Binding a Nocardiaceae SMP-30/gluconolactonase/LRE family protein with a nanobody

The surface covered by the binder combined short stretches of strand with neighbouring loops, including the target's C-terminal tail. It was rich in aspartates, with arginines and small nonpolar residues among them. The target was an SMP-30/gluconolactonase/LRE family protein from Nocardiaceae, possibly a single domain of it, and the binder was a 116-residue nanobody. All structures and binding effects described here were computed, and none was measured.

Target sequence: MVPRSEGLTLSADGRAVYTDDLFTGQIIRVPLDSPDQWTVVATLPGALPGPDDLTASQDGALYVAAHLEGAVYRVDPDTGAACAIATGLSGGWTGPSSVRIGPHGEGWALYATAFDGTLRRQIPPARVDLAPARGH

Starting nanobody: EVKLVESGGGLVQPGGSLRLSCAASGSTGSLFYMGWYRQTPGKQRDLVADITRRGRPNYGDSVKGRFTISRDNTKNTVYLQMNSLKPEDTAVYYCYGQTFNPKEYWGQGTQVTVSS

In silico complex, binder last:
Amino acid sequence: MVPRSEGLTLSADGRAVYTDDLFTGQIIRVPLDSPDQWTVVATLPGALPGPDDLTASQDGALYVAAHLEGAVYRVDPDTGAACAIATGLSGGWTGPSSVRIGPHGEGWALYATAFDGTLRRQIPPARVDLAPARGH
Amino acid sequence: EVKLVESGGGLVQPGGSLRLSCAASGSTGSLFYMGWYRQTPGKQRDLVADITRRGRPNYGDSVKGRFTISRDNTKNTVYLQMNSLKPEDTAVYYCYGQTFNPKEYWGQGTQVTVSS
Repeated sequence: MVPRSEGLTLSADGRAVYTDDLFTGQIIRVPLDSPDQWTVVATLPGALPGPDDLTASQDGALYVAAHLEGAVYRVDPDTGAACAIATGLSGGWTGPSSVRIGPHGEGWALYATAFDGTLRRQIPPARVDLAPARGH
Repeated sequence: EVKLVESGGGLVQPGGSLRLSCAASGSTGSLFYMGWYRQTPGKQRDLVADITRRGRPNYGDSVKGRFTISRDNTKNTVYLQMNSLKPEDTAVYYCYGQTFNPKEYWGQGTQVTVSS
């Protein structure tokens, strides 16, 4: 069914779960009403990005910790576009493993942690709505 | 390249309604957000509303409950239904589009004036 899963988050509309495969770099959508109908919605670029944790913003974008590469990606699950929004984190087995949206000032920022004990905050580009998809 | 063309602005009395339209042409499949900003003289453009490709809207606090944004992807057009208009809604309304990378596109603006 689903390949080796490293992270899990609900879609912004609550109809699906997104997960990823560390070795293939694939980002996978699993519909809650028909889990057998899962699809690959994106593949992170590069030889071994090693996606781990991911989270969704209300606008439907995904933010994925590329554990092995040492990066964080913003992913559009509708088109498969993937853009690195943070790079130069430690890579390999100590790389970024967790990514969360949290408050920053009057808005939101992305927080990524790594097994090397680092914490990085990424402010969204202008007019990107980073409000979290997590419902009540 | 994306071009955005607004229509539907004008003069309306307080409490009235107006509907803005914005048609996108060019490389429109790459637009992640479409929406509306407004500007009064001497101020920066403020978010009125935007909407994602899947139809998830986001509204500025001052317009929640009065304005409704919608998007027709087959026509590459975004609409803003403005109800219960107030004099403080008077502004130039700009259509806005943003690709995922992100790249921003702006229309030329349409004047909305709410006056008795």

Residues are numbered sequentially along each chain, not by an antibody scheme. Every mutation was made in the binder, starting from the best design so far, called the working design.

Step 1. The bottom line on T52→P, in CDR2, was improved predicted binding. Proline lay against the target's D59, as threonine had. Nearby, the binder's Y33, R53 and N58 gained contact with the target's V128, D78 and D129, respectively. Its R54 lost a salt bridge to target D13, and its R56 lost a hydrogen bond to the target's Q58 backbone. The rigid ring may have settled the loop into a better overall fit. The mutation was kept.

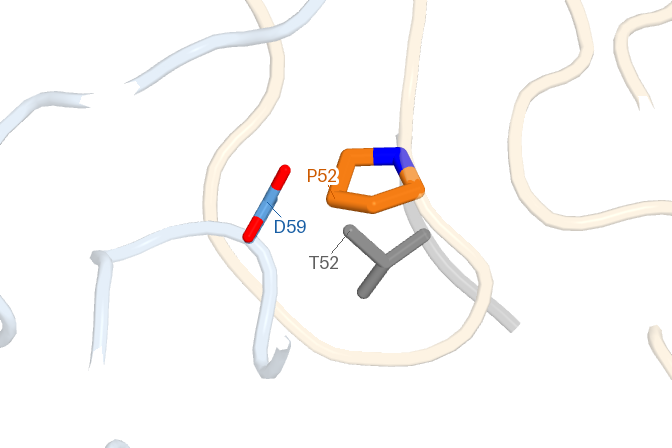
T52→P beside target D59, with the old side chain in gray, the new one in orange and target residues in blue. These views use one predicted model apiece and draw its polar contacts as dashes; the text follows the consensus of the predictions, so the two can differ.

Step 2. With N58→R in CDR2, predicted binding went up. Asparagine had rested against the target's D129. Arginine preserved that contact and added a hydrogen bond to the backbone of target R127, although binder R56 gave up a salt bridge with D129. A long hydrogen-bond donor seemed well suited to reaching this loop, and R58 joined the working design.

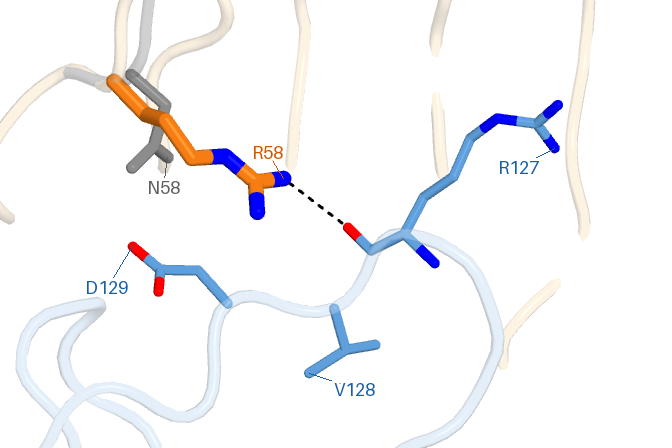
N58→R with target R127, V128 and D129.

Step 3. The binder with P52→D was predicted to underperform the working design by a wide margin. Proline had touched the target's D59, whereas the aspartate variant could not be placed reliably on the target. Repulsion between neighbouring carboxylates was a plausible cause.

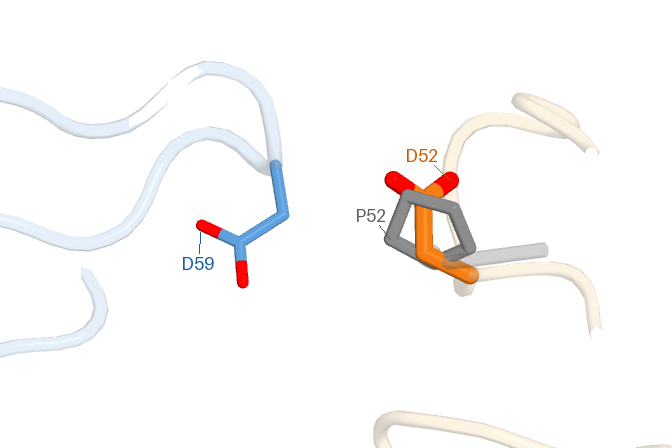
P52→D beside target D59.

Step 4. Versus the working design, P52→G was expected to bind far worse. Glycine made no lasting contact with the target, and a new hydrogen bond from binder Y37 to target R127 did not compensate. Taken together, the variants suggested that position 52 needed a compact, uncharged side chain against the target's D59, so proline stayed.

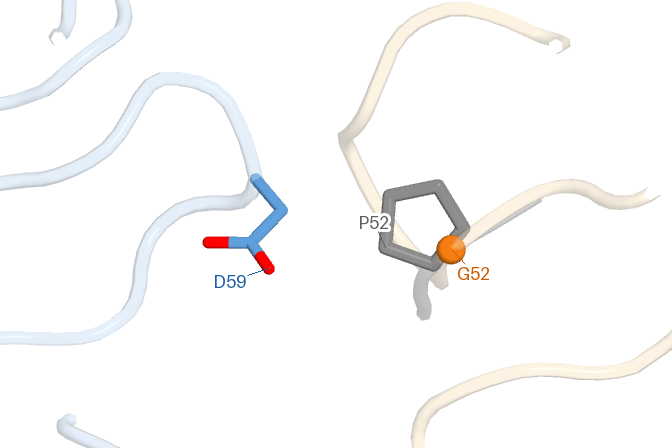
P52→G beside target D59.

Step 5. Against the target, the R54→Y + N-to-R site change R58→L variant was modelled as performing far worse than the working design. Binder R54 had formed a salt bridge with target D78, and R58 had engaged target R127 and D129. The variant had no dependable binding pose. Removing positive charge from CDR2 probably suited this acidic surface poorly, but neither mutation could be blamed alone.

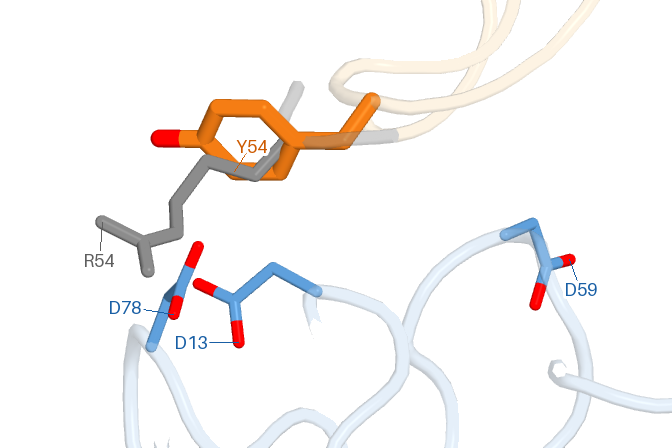
R54→Y with target D13, D59 and D78.

Step 6. For G55→S + P102→V, the bottom line was essentially unaffected predicted binding. In CDR2, glycine had only grazed the target's Q58, while serine hydrogen-bonded to its backbone and touched D59. In CDR3, valine met the target's P125 just as proline had. The extra contacts brought no evident net gain, and the pair was not adopted.

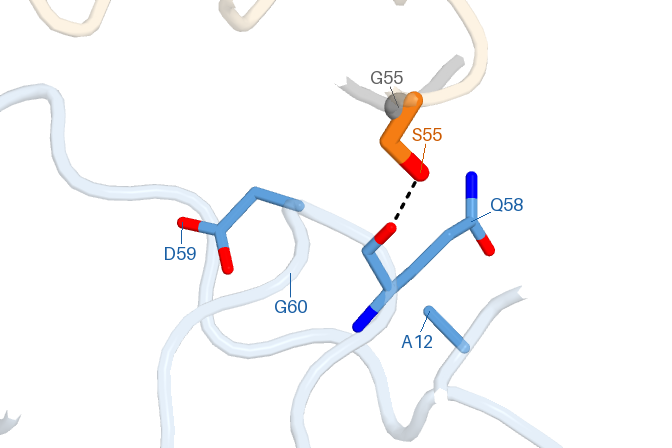
G55→S with target A12, Q58, D59 and G60.

Step 7. With F32→W + R54→I, predicted binding fell sharply. F32, in CDR1, had lain against the target's D59 and D76, and R54 had paired with its D78. No trustworthy pose emerged for the variant. The larger ring may have crowded the site, and isoleucine could not form a salt bridge, but the two effects were not separable.

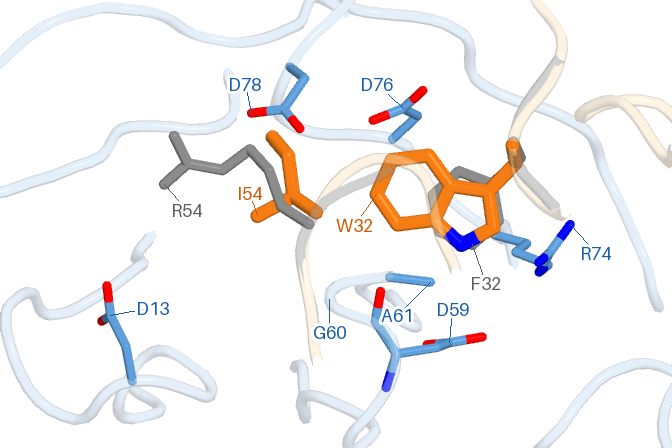
F32→W + R54→I laid onto the earlier design's pose, near target D59, D76 and D78.

Step 8. The binder with Q98→Y, in CDR3, fell short of the working design in the prediction. Tyrosine retained glutamine's hydrogen bond to the target's A126 backbone and added contact with R127. Meanwhile, binder Y37 switched from lying against R127 to hydrogen-bonding with it. The ring may have disturbed the fit around that arginine, though the contacts did not clearly explain the loss.

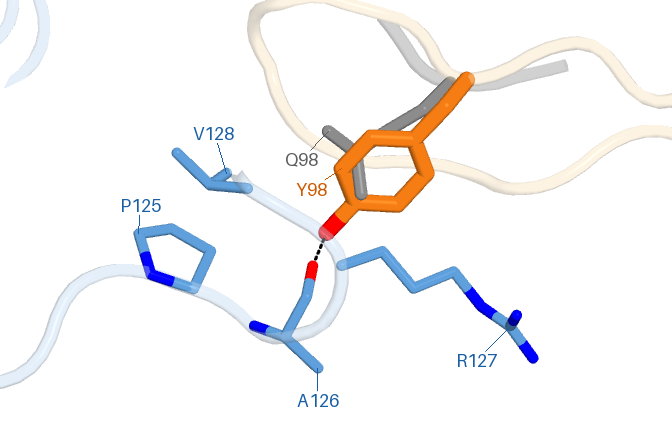
Q98→Y with target P125, A126, R127 and V128.

Step 9. Compared with the working design, F32→P was predicted to bind much worse. Phenylalanine had covered the target's D59 and D76, and with proline the binder's placement became uncertain. Proline offered less surface and restricted the backbone, either of which could have unsettled CDR1.

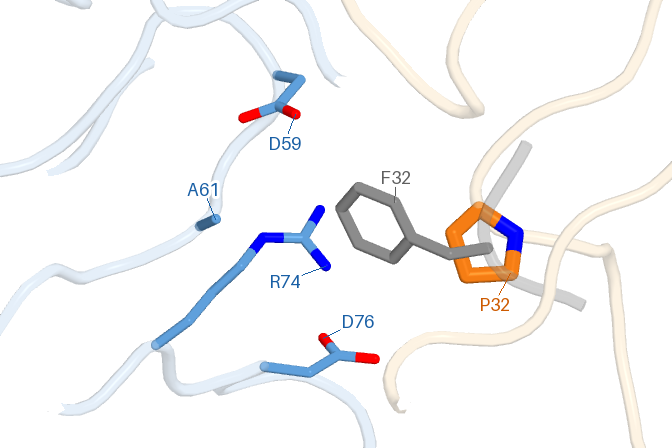
F32→P with target D59, A61, R74 and D76.

Step 10. The Y33→T + F100→K variant performed far below the working design in the computation. Y33, in CDR1, had hydrogen-bonded to the target's D59 and D129 backbone while touching V128. F100, in CDR3, had nestled against the target's A61, R74, V75, D76 and A81, with a backbone hydrogen bond to R74. Without these rings no reliable pose was found, and the share due to each was unclear.

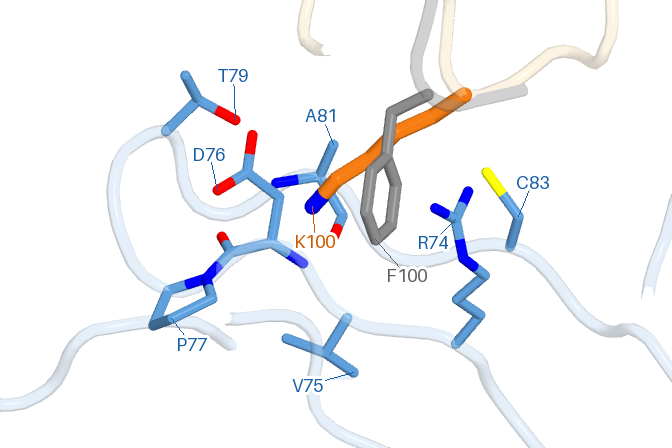
F100→K laid onto the earlier design's pose, near target R74, V75, D76 and A81.

Step 11. The bottom line on F100→N alone was much poorer predicted binding, again without a credible pose. A small polar amide presumably could not replace the broad nonpolar face that phenylalanine presented to the target's strands. This agreed with the previous step and showed that a change at position 100 was enough to undo the modelled complex.

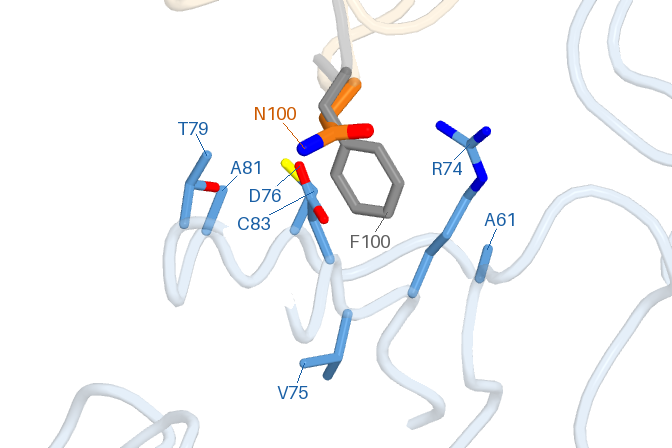
F100→N laid onto the earlier design's pose, near target A61, R74, V75, D76 and A81.

Step 12. With R56→W + P102→T, predicted binding rose. In CDR2, arginine had simply leaned on the target's Q58. Tryptophan touched both Q58 and H136 and hydrogen-bonded to the A12 backbone, while its own backbone bonded to that of Q58. Threonine maintained proline's contact with target P125. The indole's broad face and NH donor offered a plausible explanation, but neither mutation was tested alone. Both were carried forward.

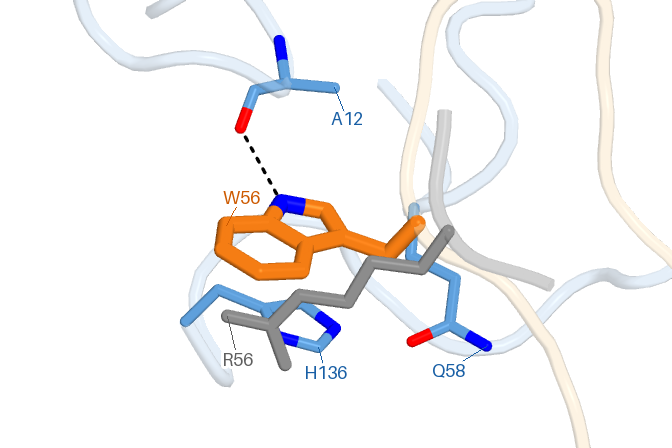
R56→W with target A12, Q58 and H136.

Step 13. The binder with Y33→F was expected to trail the working design badly. The ring still met the target's D59, V128 and D129, but the hydrogen bonds to D59 and the D129 backbone disappeared. Since only a hydroxyl had been removed, those bonds appeared central to holding the two target loops.

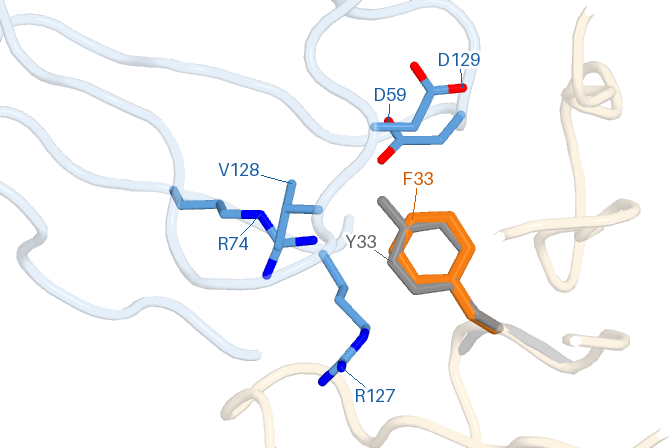
Y33→F with target D59, R74, R127, V128 and D129.

Step 14. Versus the working design, R58→Y gave far weaker modelled binding. Arginine had engaged the target's R127 backbone and D129, whereas tyrosine found no stable partner. Binder F32 and R53 gained contacts with target A61 and D78, but Q98 and T102 lost theirs with target A126 and P125. The binder's hold on the tail had apparently loosened without the flexible, positive side chain.

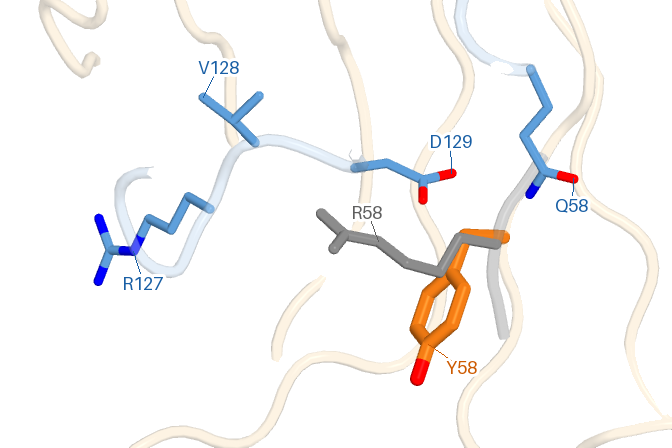
R58→Y with target Q58, R127, V128 and D129.

Step 15. Against the target, the Y96→F variant was predicted to perform on par with the working design. Either ring, at the base of CDR3, lay against the target's R127. Unlike the hydroxyl of binder Y33, this one had made no hydrogen bond to the target and seemed dispensable. Tyrosine was retained.

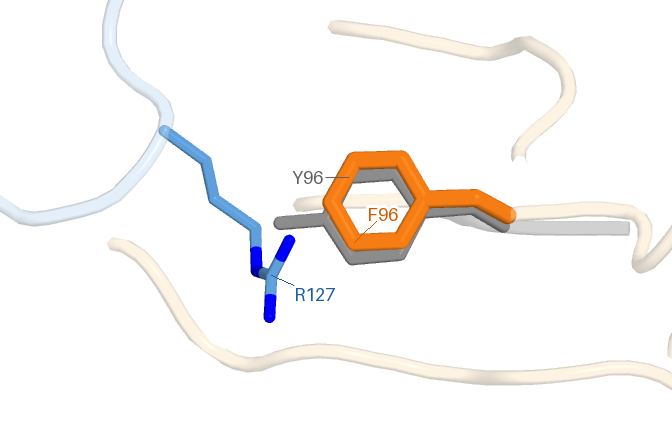
Y96→F beside target R127.

Step 16. For E104→W, in CDR3, the bottom line was poorer predicted binding. Glutamate's salt bridge with the target's R127 gave way to tryptophan contacts with A126 and R127, and binder Y37 gained a hydrogen bond to R127. Charge pairing was evidently worth more here than added surface.

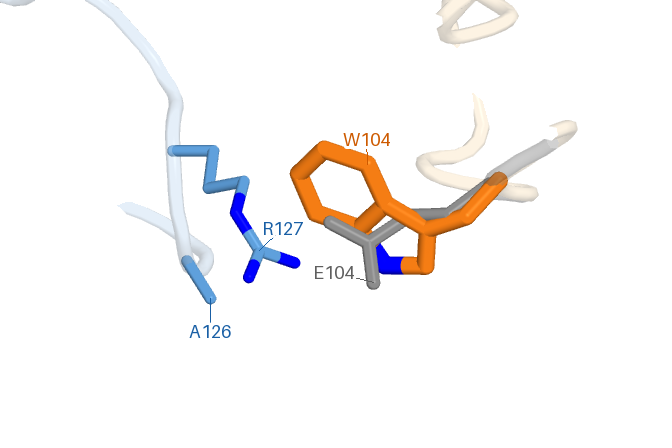
E104→W with target A126 and R127.

Step 17. With R53→L + R54→S, predicted binding dropped steeply. These CDR2 arginines had formed salt bridges with the target's D76 and D78, respectively. Leucine merely touched D78, and serine hydrogen-bonded to it. Neutral contacts seemed a poor substitute for charge pairing, although the individual contributions remained unresolved.

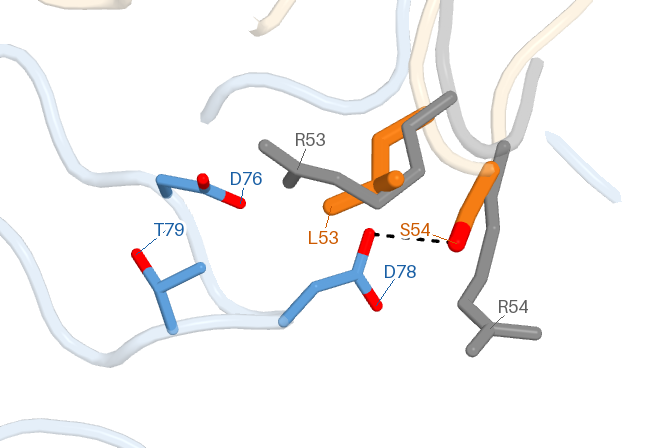
R53→L + R54→S with target D76, D78 and T79.

The best design overall came from step 12 and carried T52→P + R56→W + N58→R + P102→T. It had a confidently modelled interface and was predicted to bind far better than the starting nanobody.

Final nanobody: EVKLVESGGGLVQPGGSLRLSCAASGSTGSLFYMGWYRQTPGKQRDLVADIPRRGWPRYGDSVKGRFTISRDNTKNTVYLQMNSLKPEDTAVYYCYGQTFNTKEYWGQGTQVTVSS

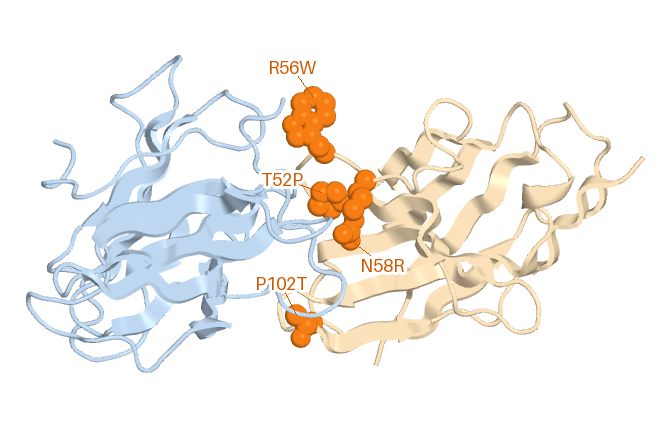
The final complex, with the target in pale blue, the binder in pale orange and side chains that differ from the start as orange spheres.

The predictions favored a binder that combined aromatic contacts with well-placed charges. They favored phenylalanine at binder position 100 against the target's strands, phenylalanine at 32 over D59 and D76, and tyrosine at 33, its hydroxyl linking D59 to the D129 backbone. In CDR2, they favored proline at 52 and arginine at 58. Arginines at 53 and 54 facing the target's D76 and D78, and tryptophan at 56, were also supported, though only by paired mutations.

Around the target's R127, the preferred arrangement was glutamate at binder position 104 and glutamine at 98, alongside the rings of framework Y37 and W106 and either tyrosine or phenylalanine at 96. Position 102 appeared tolerant of proline, valine or threonine. The predictions argued against aspartate or glycine at 52, proline at 32, polar replacements at 100, loss of the Y33 hydroxyl, neutralizing the arginines that met the target's aspartates, and aromatic substitutions at 58, 98 or 104.